Interface mutations in a nanobody designed against bacterial glutamate 5-kinase

The starting design is a 123-residue nanobody (VHH) modelled against a largely helical surface of bacterial glutamate 5-kinase, which it meets with all three CDR loops and part of its framework. All structures and binding outcomes here are in silico predictions, not measurements. Residues are numbered sequentially along each chain, rather than by an antibody scheme.

Target sequence: MNTQKAKRIVVKVGSSLVTNNGEGLDRAAIGMWAEQMAALLASGHEVLMVSSGAIAEGMQRLGWSKRPTEIHQLQAAAAVGQMGLVQVYESCFARFNLRSAQVLLTNADLAHAERNANAKATLDTLLKLGVVPIINENDTVVTDEIKFGDNDSLAALVTNLIHADLLVILTDQGGLFTADPRQDASATLLSDATAGDPALEKMAGGAASELSKGGMLTKVLAAKVAAQTGAATVIASGREPQVLTRLMSGEKIGTCLTAA

Starting design: EVQLLESGGGEVQPGGSLRLSCAASGFTFSDNFMSWYRQAPGKQREWVSTITISGGTVYAESVKGRFTISRDNAKNTLYLQMSSLRAEDTAVYYCAKIIFGFRGAADDGFAYWGQGTLVTVKP

Co-folded model of the target and the binder:
């Protein structure tokens, strides 16, 4: 996939990046990603963000040092934190006179025909207006996903919904490795592969014990889902300087999983 | 009012080099994304390169490795260093102050534009 030809780009950032591993919202990192997304808009792309981090922000605002195990406490923390999360994104995009919009969705919404159509029409309208949608799961009405979830599945479903050309998953790892590089000196970063190749799931699930704990399997599976509508997926480190603008310029960073 | 004045265009042999400049006034230059666009005869205006507030750069595939965008915030000046020029680079080059926000009925697109400077690469 030539990333420069992408019209619509979904950028997903995980909670470990957004919250700097639980130390509170990383405003500087969010600001740098927002500036890069603004550069993509300036280049003629339509972009949106799928973000995590609402529970962690809510815990900080509530003064909770330990993650609760009860689901309704997690849902309450997500509700409290979502306000702080969108305030940070809004302030970061406002530096460039960009408008952003909060959008809360669930997988069930996207599976429901009428809600799917309304969500698509709303997102299409926002993108044509040059507004950056900031999407998160609607955690107040979802239980199983809040217990285990990262928004990788949601990002892939949104990619399908708006027929995006590219899904960029920013994570705390450099991409998918062929084996655990701490246990296998021959392990290398996999630069390119076909989304849905069964070998990718084995690499993500069994190749690197501690590296795969961060949900690399969910990212490989998200790429498979995104490919159903022809999108390519790039998995790259969100800590990589200028990652979005360099990817848009055609630089090979991280792992690119193309649709077959 | 926003003013953008491009200069540095001219005729050049294939493989040659030119440096374009854009003097900016009427806004806080250092707080804005700046871009170069170009328009060849009979074609739509196309994006060439963008430089962000923090100095991040991005390039169209057709110019990557040959063109370098830069800015001097103290002089309110945007630059485009062009090298290894080809016939297909012949165009009017426009400096652009990027406008983010809503696109309304009187929307003039996504930028304030200069008048342009012509670059001709001889056959």

In CDR2, T52, S54 and the backbone of I53 hydrogen bond to target E35. F33 of CDR1 lies against target E35, A38, A39 and F96, while F100 of CDR3 covers target A38, L41, A42, F96 and L98. Framework residues Y37, W47, E61 and K64 reach target A42, S43, Q4 and S249, respectively. Every mutation is in the binder, and each candidate is compared with the reference, the best design up to that point.

The model estimates that T50Y+T52S diminishes binding, so the starting design remains the reference. There, T50 only grazes target A42 and S43, and T52 both hydrogen bonds to and rests on target E35. The candidate cannot be placed reliably, so crowding by the tyrosine and loss of the threonine methyl at 52 are only possible explanations.

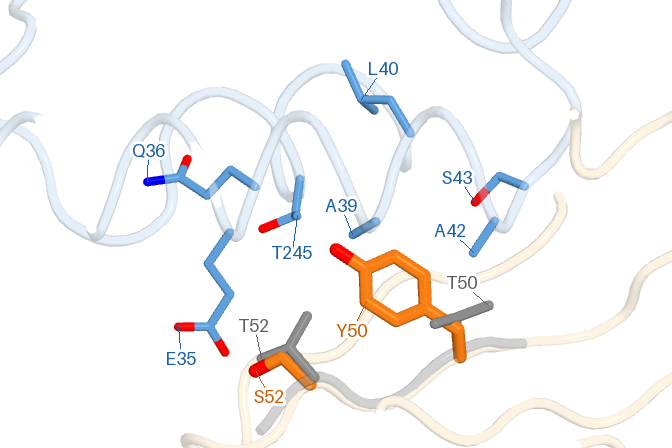
T50Y+T52S laid onto the reference pose near target E35, A42 and S43, with old side chains gray, new ones orange and target residues blue. Only one of the repeated predictions is pictured each time, with dashes for its possible hydrogen bonds; the discussion ignores those that don't recur across predictions.

The G101N+A105R variant shows better predicted binding and becomes the reference. G101 only brushes target N97, L129 and G130, while A105 and both new residues lack any lasting target contact. The contacts do not explain the gain.

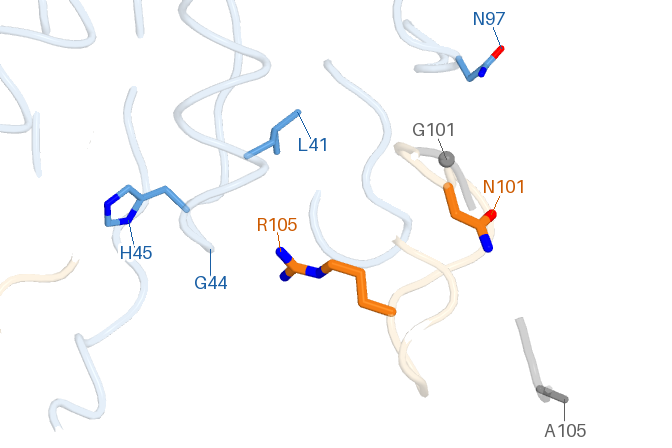
G101N+A105R with target L41, G44, H45 and N97.

T52Q+I53L+F100E, when placed in the reference, shifts predicted binding very unfavorably, and no dependable pose emerges. The mutations alter two partners of target E35 and put a carboxylate where F100 covers nonpolar side chains. Burying that charge would probably be costly, but its effect cannot be separated from the other changes.

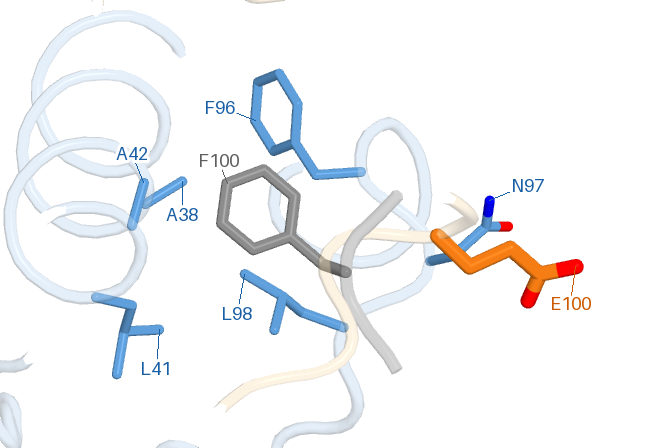
F100E laid onto the reference pose near target A38, L41, A42, F96 and L98.

The model estimates that I53F+N101V weakens binding. F53 keeps the backbone hydrogen bond to target E35 and extends its packing from target F96 to E35 and R95. V101 newly meets target A38, L41 and A42. The reference already covers these with F100, so the valine may compete for occupied surface.

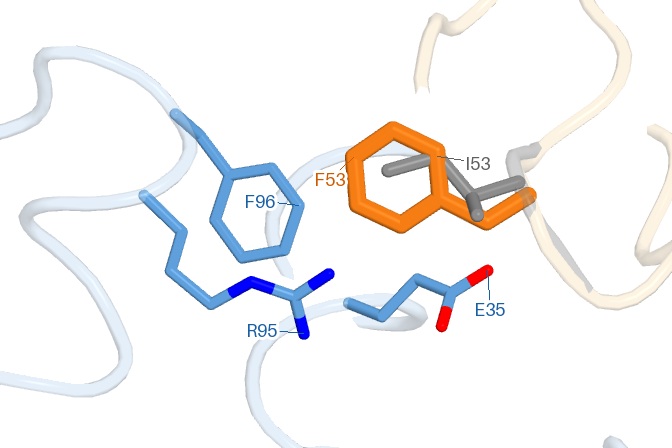
I53F with target E35, R95 and F96.

The T57N+F100L variant shows poorer predicted binding. Position 57 skims target T245 with either side chain. L100 retains target A38 and A42 but gives up L41, F96 and L98, which suggests that leucine cannot span the patch as the aromatic ring does.

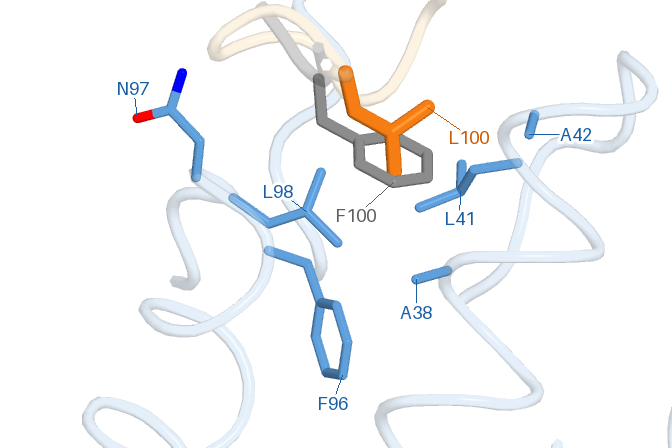
F100L with target A38, L41, A42, F96 and L98.

Placed in the reference, I53P shifts predicted binding favorably and is carried forward. Proline gives up the backbone hydrogen bond to target E35 and the contact with target F96, and rests against E35 instead. Binder V58 also gains contact with target S43. Because proline restricts the backbone, it may hold CDR2 in a shape whose benefit outweighs the lost bond.

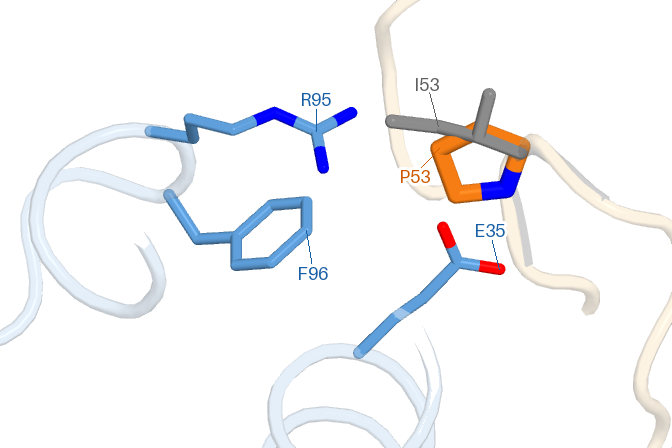
I53P with target E35, R95 and F96.

By the model's estimate, G56L+T57N+G104F diminishes binding. Where the glycines make only glancing contact, L56 lies on target E35 and Q242 and F104 on target L129, while N57 loses a faint contact with target T245. The nanobody shifts, gaining contacts with target A42 and Q4, but F33 and P53 leave target E35 and S54 leaves target M32. These losses may outweigh the added packing.

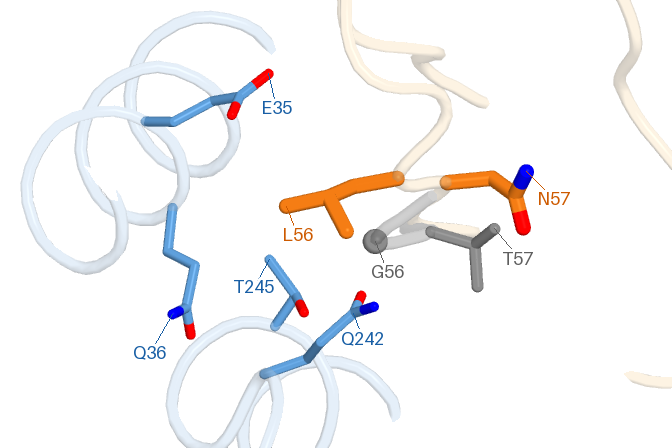
G56L+T57N with target E35, Q36, Q242 and T245.

The F33I+V58F+F102V variant shows poorer computed binding. I33 keeps target A38, A39 and F96 but loses E35, and position 102 stays peripheral. F58 adds target A39 and L40 to its contacts with S43 and T245. Target S249 gains a hydrogen bond to the binder backbone at T57 but loses packing from K64. These mixed changes identify no single cause.

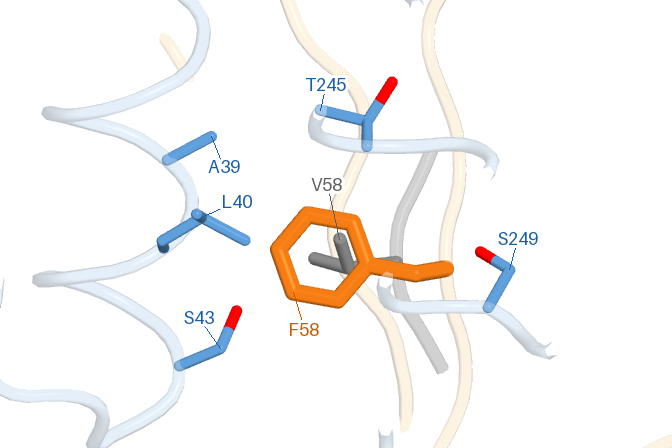
V58F with target A39, L40, S43, T245 and S249.

F100Y, introduced into the reference, shifts predicted binding sharply for the worse. Tyrosine hydrogen bonds to the backbone of target A38 and still touches A42 and L98, but its packing on A38 and F96 is gone. The reference's backbone hydrogen bond between binder R103 and target G130 also disappears. The only chemical difference is a hydroxyl, and accommodating it in this nonpolar patch probably displaces the ring and the adjoining loop.

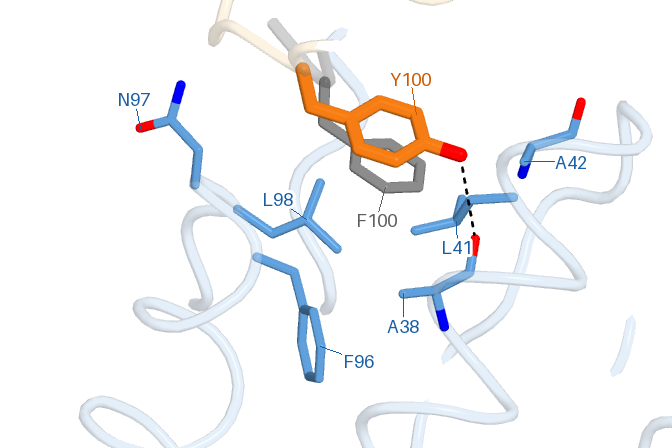
F100Y with target A38, A42, F96 and L98.

The model estimates that F100L alone reduces binding. Leucine holds target A42 and L98 but loses A38 and F96, and binder R103 again loses its bond to target G130. Hydrophobic character thus appears insufficient without the size and shape of phenylalanine, although the penalty is smaller than for tyrosine.

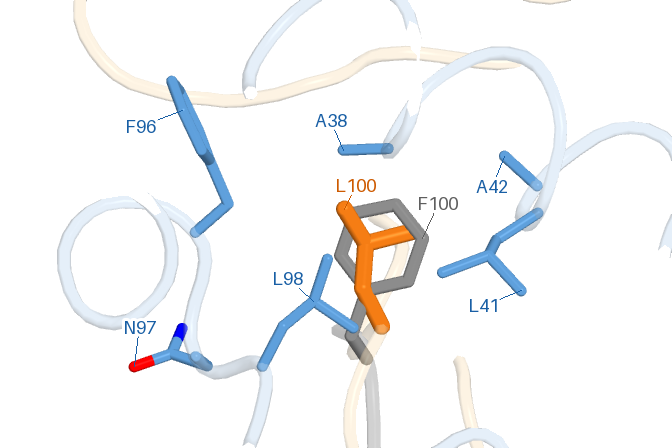
F100L with target A38, A42, F96 and L98.

The P53H+F102E variant shows much poorer predicted binding, and its position on the target is uncertain. Histidine replaces the proline resting on target E35, and glutamate replaces a ring in light contact with target R99, L129 and G130. Either a looser CDR2 or the new charge could contribute.

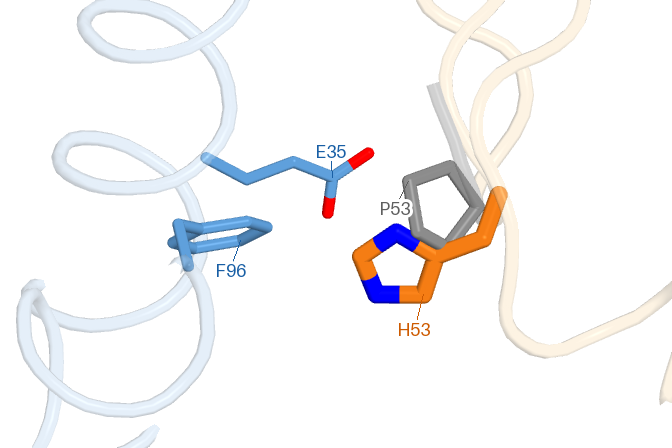
P53H with target E35 and F96.

In the reference background, S54N+F100N+G104K shifts modelled binding very unfavorably. N54 preserves the hydrogen bonding to target E35, but N100 leaves the hydrophobic patch and only grazes target N97, and K104 finds no steady partner. The nanobody moves, gaining contacts with target A39 and N97 while losing K64 packing on target S249 and the R103 bond to target G130. Loss of the ring is a plausible cause, consistent with the single mutations at 100, though it is not isolated here.

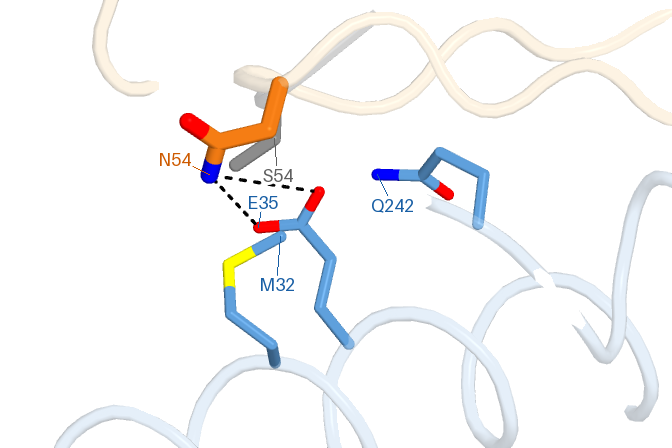
S54N with target M32, E35 and Q242.

The model estimates that S54F greatly diminishes binding. S54 sits against target M32 and hydrogen bonds to target E35 through both backbone and side chain. Phenylalanine removes the hydroxyl and adds bulk beside the carboxylate, which probably disrupts this polar site, although the candidate yields no reliable structure to confirm it.

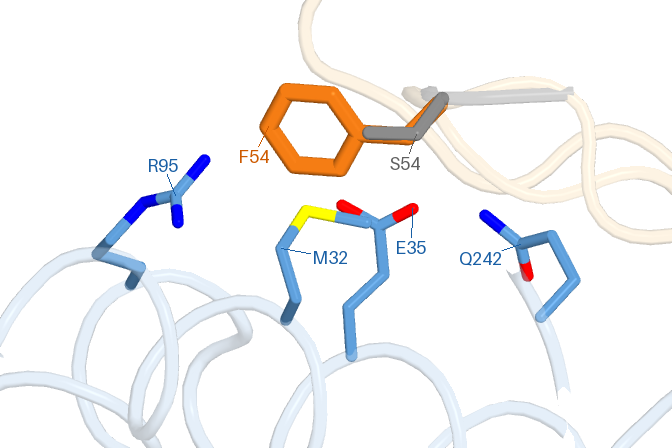
S54F laid onto the reference pose near target M32, E35, R95 and Q242.

The P53H+F100V variant shows far poorer predicted binding and has no well-defined pose. It removes both the proline against target E35 and the ring across target A38, A42, F96 and L98. Valine is probably too short for that patch, but the other candidate containing P53H fares badly too, so either mutation could be responsible.

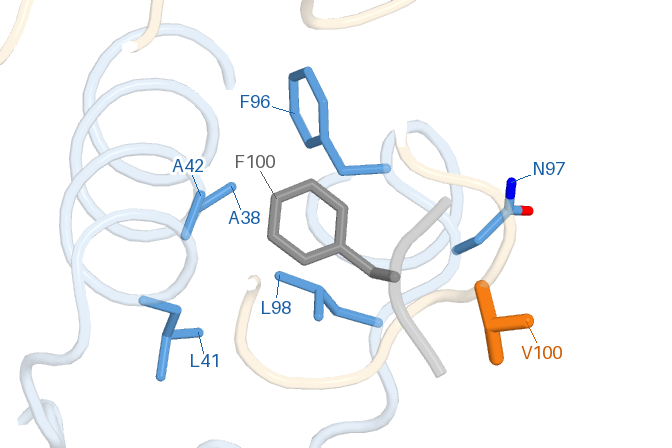
F100V with target A38, A42, F96 and L98.

P53I+F102G+F110Y, when placed in the reference, shifts predicted binding unfavorably. I53 recovers its backbone bond to target E35 and its contact with target F96. G102 only skims the surface around target R99 and L129, and position 110 has no lasting contact with either ring. Reversing the favorable I53P mutation may account for some of the decline.

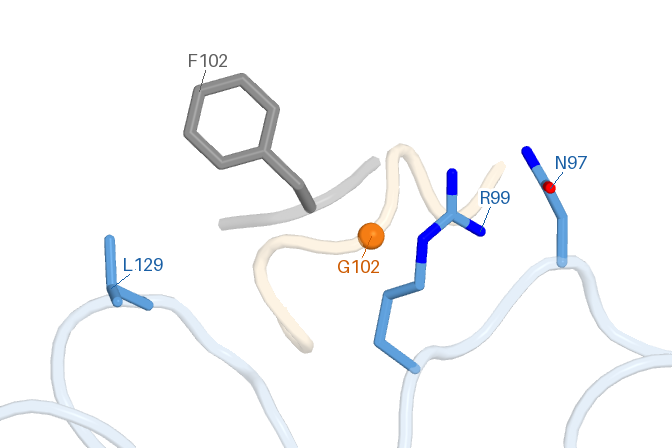
F102G with target N97, R99 and L129.

The model estimates that T52S+S54R+R103I severely weakens binding, and it cannot settle on a pose. In the reference, T52 and S54 hydrogen bond to target E35, and R103 pairs backbone to backbone with target G130. Arginine could in principle form a salt bridge with E35, but may be too long for a site that serine reaches directly.

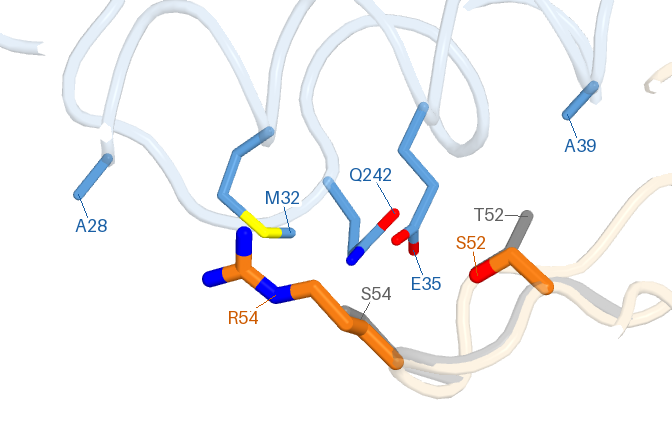
T52S+S54R laid onto the reference pose near target M32, E35, A39 and Q242.

The F33L+P53N+G56L variant shows better predicted binding and becomes the reference. L33 keeps target A38 and F96 but releases E35 and A39. N53 trades proline's contact with target E35 for packing on F96 and a hydrogen bond to the backbone of R95. L56 covers target E35, Q36 and Q242, where glycine offers little contact.

The nanobody also shifts: the D31 backbone bonds to target N97, V58 moves from target S43 to A39, and I98 meets target A42, while packing on target M32 and S249 is lost. L56 may replace the packing on E35 that positions 33 and 53 give up. However, G56L also occurs in an unfavorable candidate, so the gain can be assigned only to the combination.

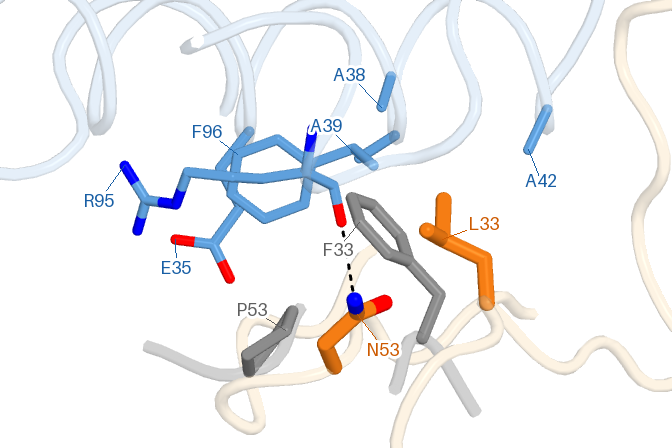
F33L+P53N with target E35, A38, A39, R95 and F96.

This candidate is the best overall, with a confidently modelled interface and far better predicted binding than the starting design, from which it differs by F33L+I53N+G56L+G101N+A105R.

Final design: EVQLLESGGGEVQPGGSLRLSCAASGFTFSDNLMSWYRQAPGKQREWVSTITNSGLTVYAESVKGRFTISRDNAKNTLYLQMSSLRAEDTAVYYCAKIIFNFRGRADDGFAYWGQGTLVTVKP

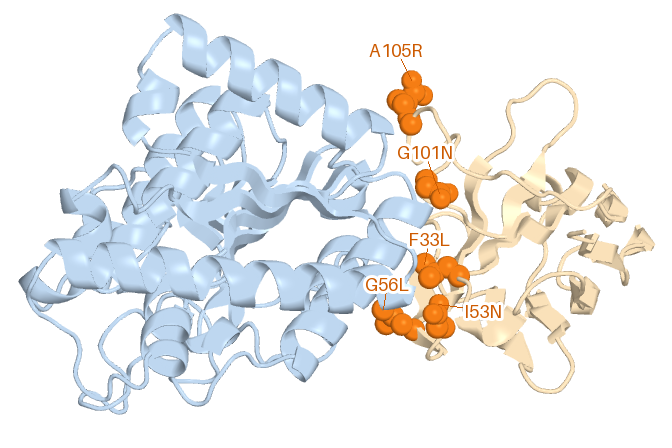
The final complex, with the target pale blue, the binder pale orange and side chains that differ from the start as orange spheres.

The predictions favor a binder that pairs a hydrophobic anchor with a polar one. The target patch around A38, L41, A42 and L98 is best served by phenylalanine at binder position 100. Leucine is worse, tyrosine is much worse, and combinations containing valine, asparagine or glutamate there also rank far lower. Target E35 appears to suit small hydrogen bond donors, threonine at 52 and serine at 54, and bulky residues at 54 are best avoided.

Around these anchors, the favored design combines leucine at 33 against target A38 and F96, asparagine at 53 bonded to the backbone of target R95, and leucine at 56 over target E35, Q36 and Q242. It retains V58 and the framework contacts of Y37, W47, E61 and K64, and carries N101 and R105, which help as a pair for no evident structural reason. Extra contact alone is a poor guide: candidates with phenylalanine at 53, 58 or 104 all add local packing, yet are predicted to bind less well.